# Residue replacements in a minibinder against molybdopterin synthase catalytic subunit

Target, molybdopterin synthase catalytic subunit: MAVSIQTEPFDPGAETNAFLLANAGAGAAVTFTGLVRSQPEDPIGALILECYPELAINQVTAMIEQAVVRFGLIRAKVIHRYGTLRPGEPIVQVMALAPHREAAFQGAEFLMDYLKTDAPFWKQEETPDGTRWVDAKSQDDAAKARWE

Starting binder: NPEYDRLTRQLKALERQSRKDMAAIKAKYPTDSSDDKRKRQAALDANWAKFRKDFDAILDKMLIVLRAMKANQ

Computed backbone of the complex, before any changes:
């Protein structure tokens, strides 16, 4: 399955190794892993991700198919968690397999820009002062627009 | 499928409007005072609740269309 939308933790190293097992024609793979970040000046206790899994699977699958065609990828995979995550936990992993490195980088970046701006995920952070909504704005919107 | 495309546009329009309203709420209650923090959070929670209600209604229609499209494959 090219898309996994799940509450369960995953192991990015194991997922990378599994993804690379079938590599005929590939000269490059790119993998990106996003983590829950907590900064000393603005600490969080948890990241709360909401989504509609059936909708998310459908939309992310369509974007993978688009990336494969657009950049000539051999294969791509996206793993994305939802629910409550703690600092340091992997949130998302994007993997792109291609004949050459430029296509692999472009495919992975295209998918990450989509996931940060248009994918149907909504974010809250738990802080010592309560929960707050996270806005994925401005620079992420501009980064996605370059692919349009 | 024209109906799926129409519903997708409606979902995206709802999302854009909700984010625009969120920005307006943050601008209306901009300070770190306890009054602003409380009012801002209540308004953001209400905005989210309205968005979820409207979004769920459209999503229900979209799931019917998706199931019909799968039945034709």
């Amino acid at each position: 399955m090219a898309v996994s939308i799940q509450t369960e933790p995953f192991d990015p190293g194991a997922e990378t190794n599994a993804f690379l097992l079938a590599n005929a024609g590939a000269g490059a793979a790119v993998t990106f892993t996003g983590l829950v970040r907590s900064q000393p000046e603005d600490p969080i206790g948890a990241l709360i991700l909401e989504c509609y899994p059936e909708l998310a699977i459908n939309q992310v699958t369509a974007m993978i198919e688009q990336a494969v065609v657009r950049f000539g990828l051999i294969r791509a995979k996206v793993i994305h968690r939802y629910g409550t995550l703690r600092p340091g936990e992997p949130i998302v992993q994007v993997m792109a397999l291609a004949p050459h490195r430029e296509a692999a980088f472009q495919g992975a970046e295209f998918l990450m820009d989509y996931l940060k701006t248009d994918a149907p995920f909504w974010k809250q952070e738990e802080t010592p002062d309560g929960t707050r909504w996270v806005d994925a704005k401005s620079q992420d919107d501009a980064a996605k627009a370059r692919w349009e | 499928n024209p109906e799926y495309d129409r519903l997708t546009r409606q979902l995206k329009a709802l999302e854009r409007q909700s984010r625009k309203d969120m920005a307006a709420i943050k601008a209306k209650y901009p300070t770190d005072s306890s009054d602003d923090k409380r009012k801002r959070q209540a308004a953001l929670d209400a905005n989210w609740a309205k968005f979820r209600k409207d979004f769920d209604a459209i999503l229900d229609k979209m799931l019917i269309v998706l199931r019909a499209m799968k039945a034709n494959q």

All structures and changes in binding described here are computed predictions, not measurements.

## Trial 1: Leu59 to Tyr

Leu59, in the binder's second helix, packs against target Tyr52 and Leu55. With Tyr in its place, predicted affinity rises sharply.

Tyr59 keeps both partners, while binder Glu15, Met62 and Leu66 gain contacts with target Trp122, Leu55 and Glu54, respectively. In these surroundings, the larger ring may seat the binder more snugly. This variant becomes the parent sequence.

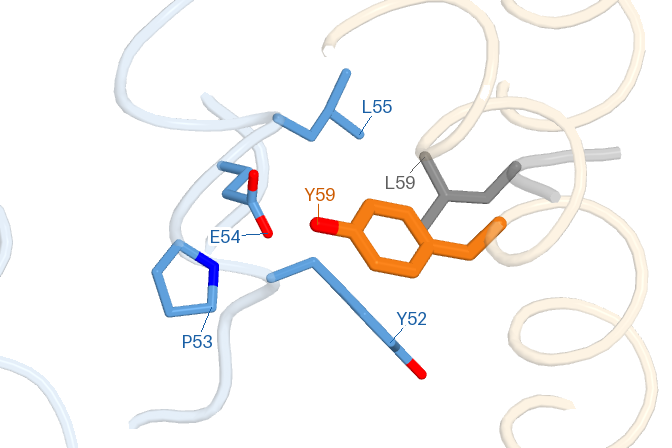
Leu59 to Tyr beside target Tyr52, Pro53, Glu54 and Leu55, with the old side chain gray, the new one orange and target residues blue. Only one of the repeated predictions is pictured each time, with dashes for its possible hydrogen bonds; a bond that most other predictions lack is treated as absent in the text.

## Trial 2: Gln41 to His and Trp48 to Val

In helix 2, binder Gln41 hydrogen-bonds to the backbone of target Thr131, and Trp48 lies against target Glu50, Trp122 and Trp133. The double variant is expected to be far less able to bind.

No reliable bound arrangement emerges. Losing the broad indole surface is a plausible cause, but its effect cannot be separated from that of His41. Both replacements are dropped.

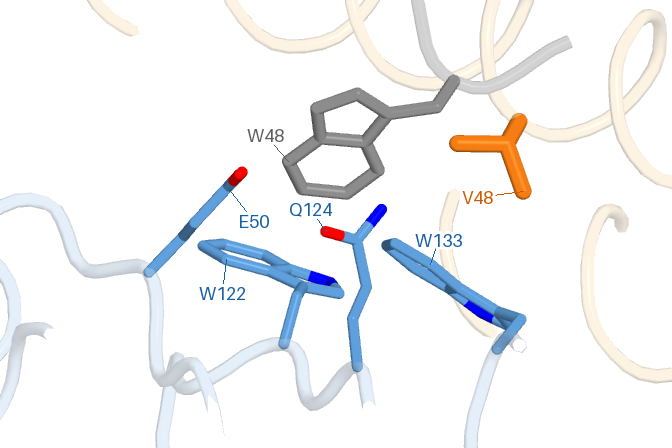
Trp48 to Val, with target Glu50, Trp122, Gln124 and Trp133.

## Trial 3: Phe51 to Tyr

Binder Phe51, in helix 2, rests on target Trp122. Introduced into the parent sequence, Tyr greatly loosens predicted binding.

Tyr51 makes no lasting target contact, and binder Leu66 loses target Leu55. The added hydroxyl may be hard to accommodate where a nonpolar ring fits. Phe51 stays.

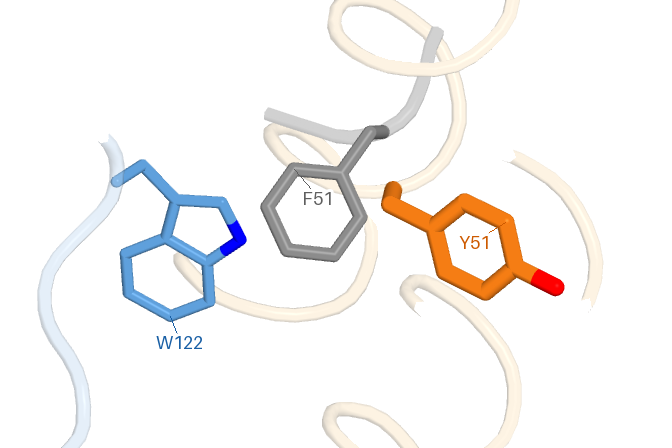
Phe51 to Tyr, with target Trp122.

## Trial 4: Phe55 to Arg

Binder Phe55, in helix 2, touches target Tyr52, Leu55 and Trp122. Carrying Arg here, the modelled complex appears about as stable as that of the parent sequence.

Arg55 still lies against Trp122 and forms a salt bridge with target Glu50, but gives up the other two partners. The hydrogen bonding to target Tyr52 passes from binder Arg52 and Asp56 to Asp60. The new charge pair probably offsets the lost packing. The replacement is not adopted.

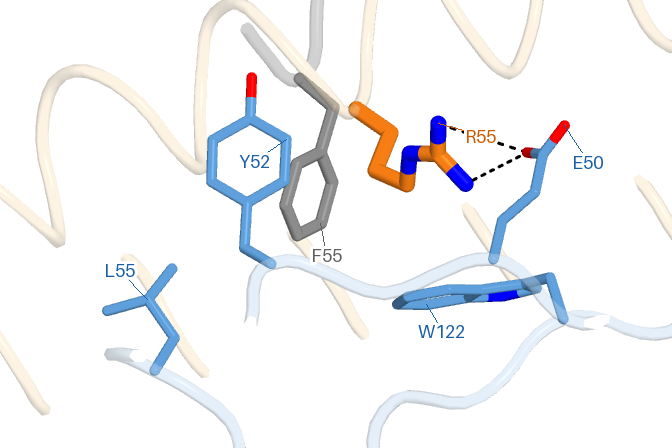
Phe55 to Arg, with target Glu50, Tyr52, Leu55 and Trp122.

## Trial 5: Leu66 to Arg

Late in helix 2, binder Leu66 packs against target Glu54, Leu55 and Asn58. Putting Arg here should make binding weaker, according to the prediction.

Arg66 forms a salt bridge with Glu54, but its neighbor Arg67 loses its own bridge to that residue. The binder seems merely to exchange one charge pair for another while sacrificing leucine's packing. Leu66 is retained.

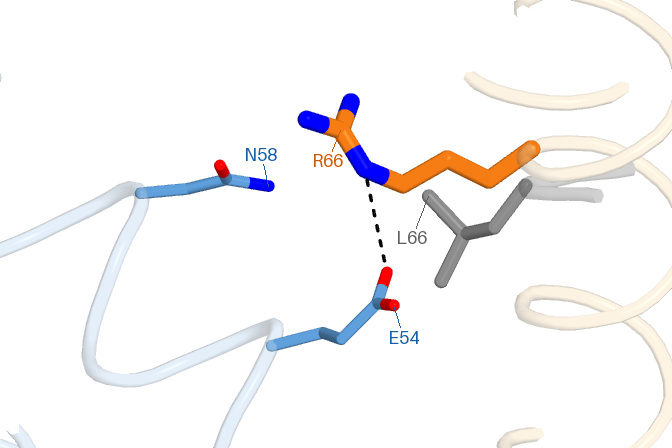
Leu66 to Arg near target Glu54 and Asn58, with the old binder laid onto the new pose.

## Trial 6: Leu44 to Gly

Binder Leu44, in helix 2, only grazes target Trp133. With Gly, predicted affinity goes down.

The contact remains marginal. Elsewhere, new hydrogen bonds appear, but binder Arg52 loses its salt bridge to target Glu50 and Phe55 leaves target Trp122. Glycine favors helices poorly and may unsettle this stretch. Leu44 stays.

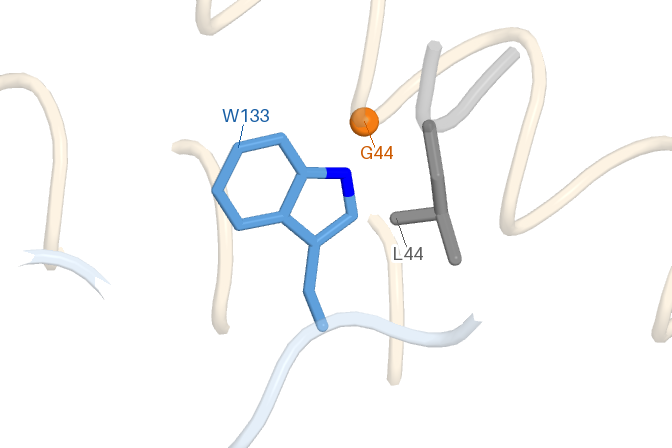
Leu44 to Gly, with target Trp133.

## Trial 7: Tyr4 to Phe

Near the start of helix 1, binder Tyr4 both packs against and hydrogen-bonds to target Asn58. The Phe variant is expected to be less able to bind.

The ring keeps its contact, but the hydrogen bond disappears with the hydroxyl. That bond probably helps in this pose, although binder Leu66 also loses target Leu55. Tyr4 is kept.

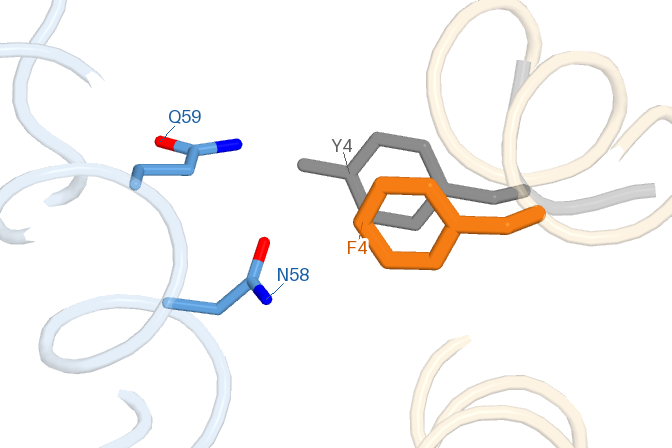
Tyr4 to Phe, with target Asn58 and Gln59.

## Trial 8: Phe55 to Leu

Binder Phe55 spans target Tyr52, Leu55 and Trp122 from helix 2. Built into the parent sequence, Leu loosens predicted binding.

Of those three partners, the leucine reaches only Trp122. It gives up the same packing as arginine without offering a salt bridge in return, which may explain their different outcomes. The parent sequence is unchanged.

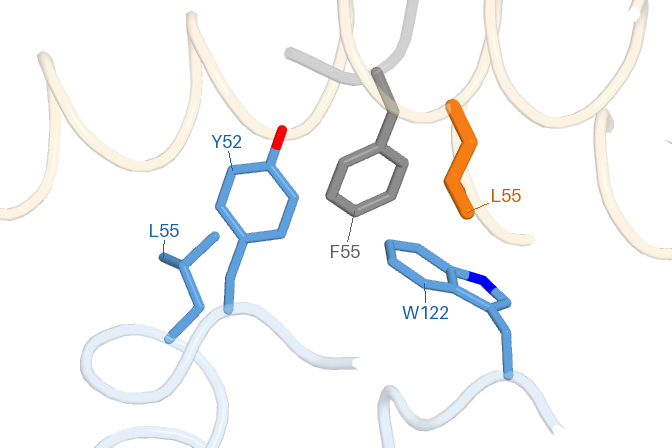
Phe55 to Leu, with target Tyr52, Leu55 and Trp122.

## Trial 9: Arg52 to Leu and Leu66 to Ile

In helix 2, binder Arg52 forms a salt bridge with target Glu50 and a hydrogen bond with target Tyr52. Binder Leu66 contacts target Glu54, Leu55 and Asn58. With both replacements, the modelled complex appears far less stable.

Leu52 merely brushes Tyr52, and Ile66 keeps Leu55 and Asn58 but loses Glu54. Either the missing polar interactions or isoleucine's different branching could contribute. Neither replacement is carried forward.

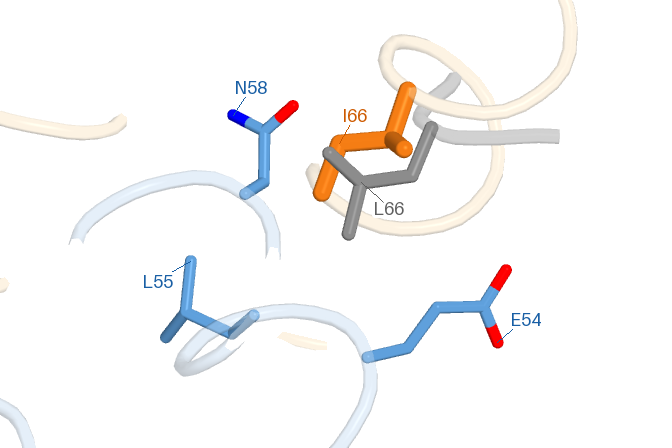
Leu66 to Ile, with target Glu54, Leu55 and Asn58.

## Trial 10: Glu15 to Asp

Binder Glu15, in helix 1, lies against target Trp122. Shortening it to Asp is predicted to make binding tighter.

Asp15 keeps that contact and adds a hydrogen bond to Trp122. With one methylene fewer, the carboxylate is probably better placed to accept it. Asp15 joins Tyr59 in the parent sequence.

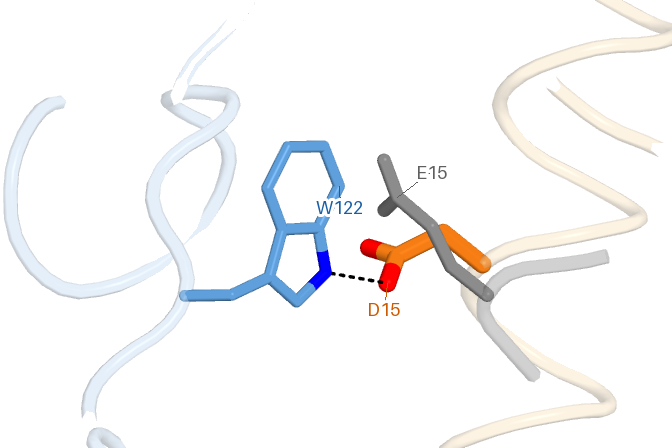
Glu15 to Asp, with target Trp122.

## Trial 11: Tyr59 to Leu

Binder Tyr59, in helix 2, packs against target Tyr52 and Leu55. On returning it to Leu, predicted affinity falls sharply.

The variant has no dependable bound pose, so there are no contacts to interpret. The result agrees with trial 1: while binder position 55 is Phe, Tyr seems to fit much better at 59. Tyr59 stays.

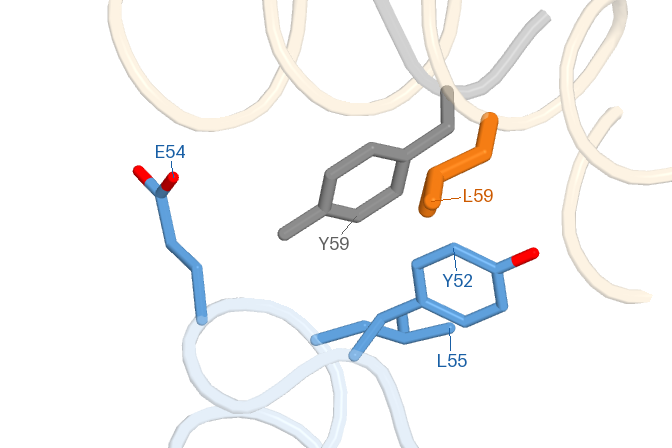
Tyr59 to Leu, with target Tyr52, Glu54 and Leu55.

## Trial 12: Asp35 to Glu and Asn47 to Leu

Binder Asp35 and Asn47 both sit in helix 2, and neither touches the target consistently. The double variant is expected to be less able to bind.

Glu35 remains out of steady contact, while Leu47 reaches target Trp133. However, binder Leu44 loses Trp133, and Asp15 and Arg52 lose their packing on target Trp122 and Tyr52, respectively. These losses may outweigh the gain, though neither replacement can be singled out. Both are dropped.

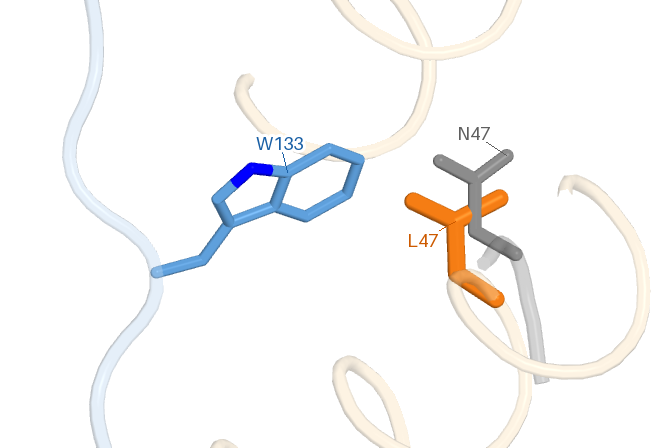
Asn47 to Leu in the double variant, with target Trp133.

## Trial 13: Leu63 to Phe

Binder Leu63, in helix 2, rests against target Glu54. Placed in the parent sequence, Phe loosens predicted binding.

Phe63 still touches Glu54, but binder Arg67, one turn along, loses its salt bridge to that glutamate. The bulkier ring may crowd the pair apart. Leu63 is retained.

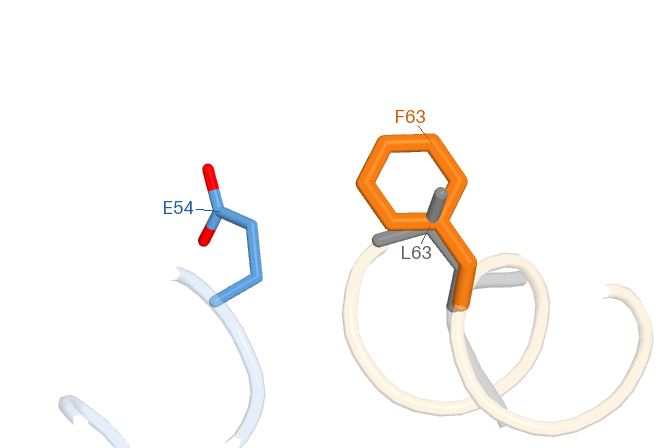
Leu63 to Phe, with target Glu54.

## Trial 14: Asn47 to Leu

Binder Asn47, in helix 2, has no persistent target partner. Carrying Leu47 alone, the modelled complex appears less stable.

This time the leucine makes no steady contact either, so the contacts do not explain the decline. The replacement is unfavorable even without Glu35, and Asn47 stays.

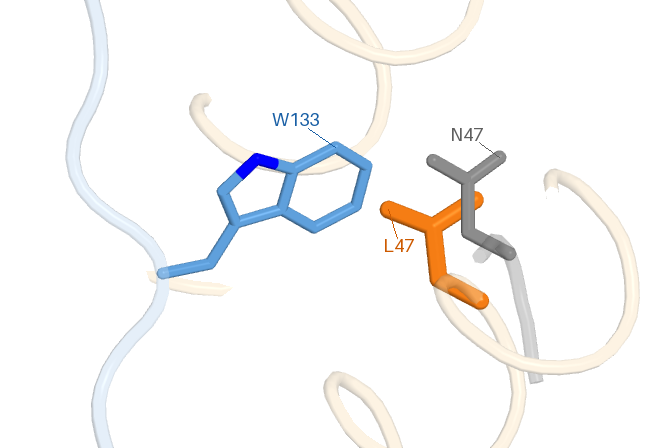
Asn47 to Leu alone, with target Trp133.

## Trial 15: Asp15 to Tyr

From helix 1, binder Asp15 packs against and hydrogen-bonds to target Trp122. Tyr here is predicted to make binding much weaker.

Tyr15 touches target Asp118, Pro120 and Trp122 and hydrogen-bonds to the backbone of Ala119. Binder Arg19 also gains a salt bridge with target Asp141. Yet the hydrogen bond to Trp122 is gone, binder Met62 and Leu66 lose target Leu55, and Leu66 also loses Asn58. The large ring may win local contacts by tilting the far end of helix 2 away. Asp15 is kept.

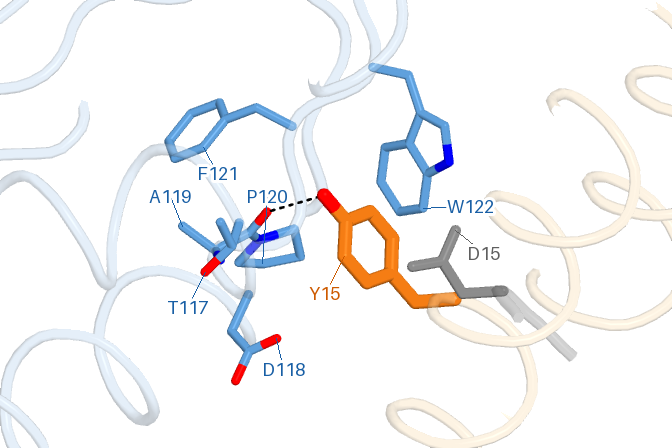
Asp15 to Tyr, with target Thr117, Asp118, Ala119, Pro120, Phe121 and Trp122.

## Trial 16: Arg67 to His

Binder Arg67, late in helix 2, forms a salt bridge with target Glu54. With His, predicted affinity drops.

His67 scarcely reaches Glu54, and binder Leu66 loses target Leu55 and Asn58. Shorter and mostly uncharged at neutral pH, histidine probably cannot hold this end of the helix against the target as well. Arg67 stays.

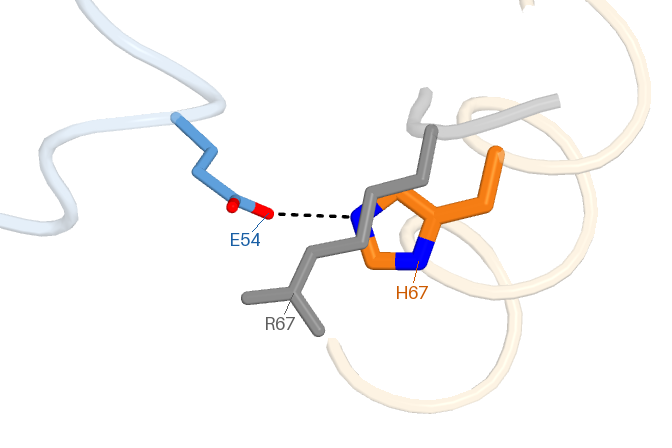
Arg67 to His, with target Glu54.

## Trial 17: Phe55 to Arg and Tyr59 to Leu

Binder Phe55 and Tyr59 sit one turn apart in helix 2. Both touch target Tyr52 and Leu55, and Phe55 also touches Trp122. The double variant is expected to be better able to bind.

The binder shifts on the target. Arg55 pairs with target Glu50 and lies against Trp122, while Leu59 now contacts Tyr52, Leu55 and Trp122. Binder Tyr4 and Leu11 gain packing on target Leu55 and Trp122, respectively, and Asp60 hydrogen-bonds to target Tyr52. Binder Arg52 lets go of Tyr52, and Asp15 loses its packing on Trp122 but keeps the hydrogen bond.

Separately, Arg55 is roughly neutral (tested before Asp15 arrives) and Leu59 is strongly unfavorable, so the two appear to depend on each other. Arginine may leave room for Leu59 to take over the packing that Phe55 supplied. Both enter the parent sequence.

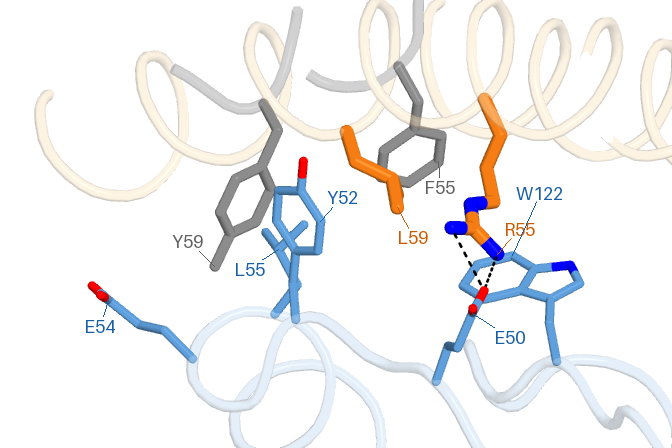
Phe55 to Arg and Tyr59 to Leu, with target Glu50, Tyr52, Glu54, Leu55 and Trp122.

## Trial 18: Gln41 to Lys

Binder Gln41, in helix 2, hydrogen-bonds to the backbone of target Thr131. Introduced into the parent sequence, Lys leaves predicted binding about the same.

Lys41 makes the equivalent bond, suggesting that either long hydrogen-bond donor serves. New links from binder Arg52 to target Gln124 and from binder Lys70 to target Glu54 bring no clear benefit. Gln41 is retained.

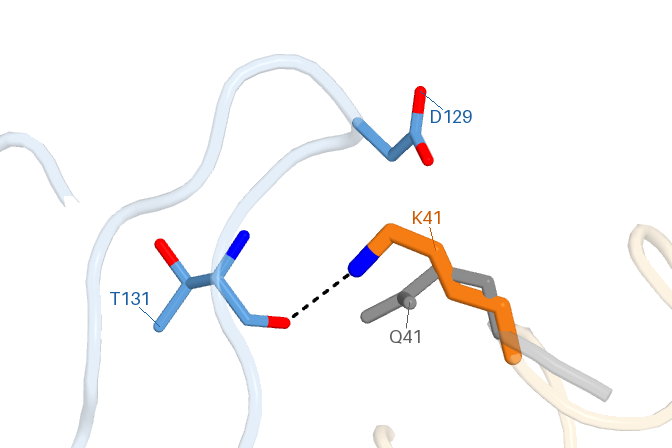
Gln41 to Lys, with target Asp129 and Thr131.

## The best design

The best design comes from trial 17. It has a confidently modelled interface and is predicted to bind far better than the starting binder. Its net replacements are Glu15 to Asp and Phe55 to Arg, with position 59 back at Leu.

Final binder: NPEYDRLTRQLKALDRQSRKDMAAIKAKYPTDSSDDKRKRQAALDANWAKFRKDRDAILDKMLIVLRAMKANQ

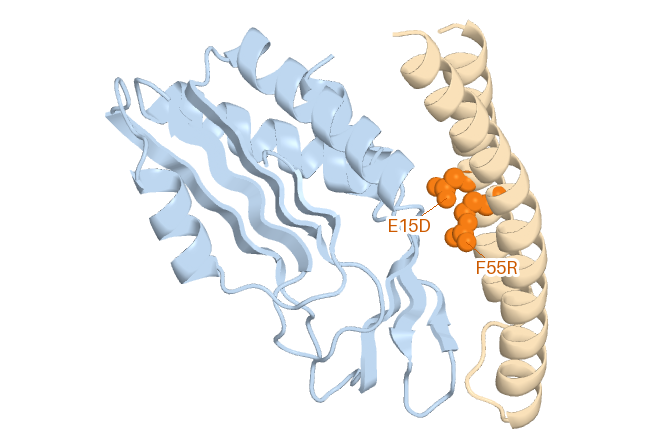
The final complex, with the target pale blue, the binder pale orange and side chains that differ from the start as orange spheres.

## What the predictions favor against this target

The predictions favor surrounding target Trp122 with binder Leu11, Trp48, Phe51, Arg55 and Leu59, with Trp48 also covering target Trp133. Position 51 prefers Phe to Tyr, and position 15 prefers a short Asp that hydrogen-bonds to Trp122. Binder positions 55 and 59 are best chosen together: Phe pairs well with Tyr, and Arg with Leu does better still.

Around target Glu54, Leu55 and Asn58, the favored surface is largely nonpolar, built from binder Tyr4, Met62, Leu63 and Leu66. Positive charges meet the target's acids: binder Arg52 and Arg55 at Glu50, Arg67 at Glu54, and Lys12, whose contribution is untested, at Asp118. Binder Asp60 hydrogen-bonds to target Tyr52, and either Gln or Lys at 41 reaches the backbone of target Thr131.

On the binder, the predictions disfavor bulky rings at 15 and 63, Phe at 4, Gly at 44, Leu at 47 or 55, Arg at 66 and His at 67. A new contact tends not to help when it comes at the cost of established ones.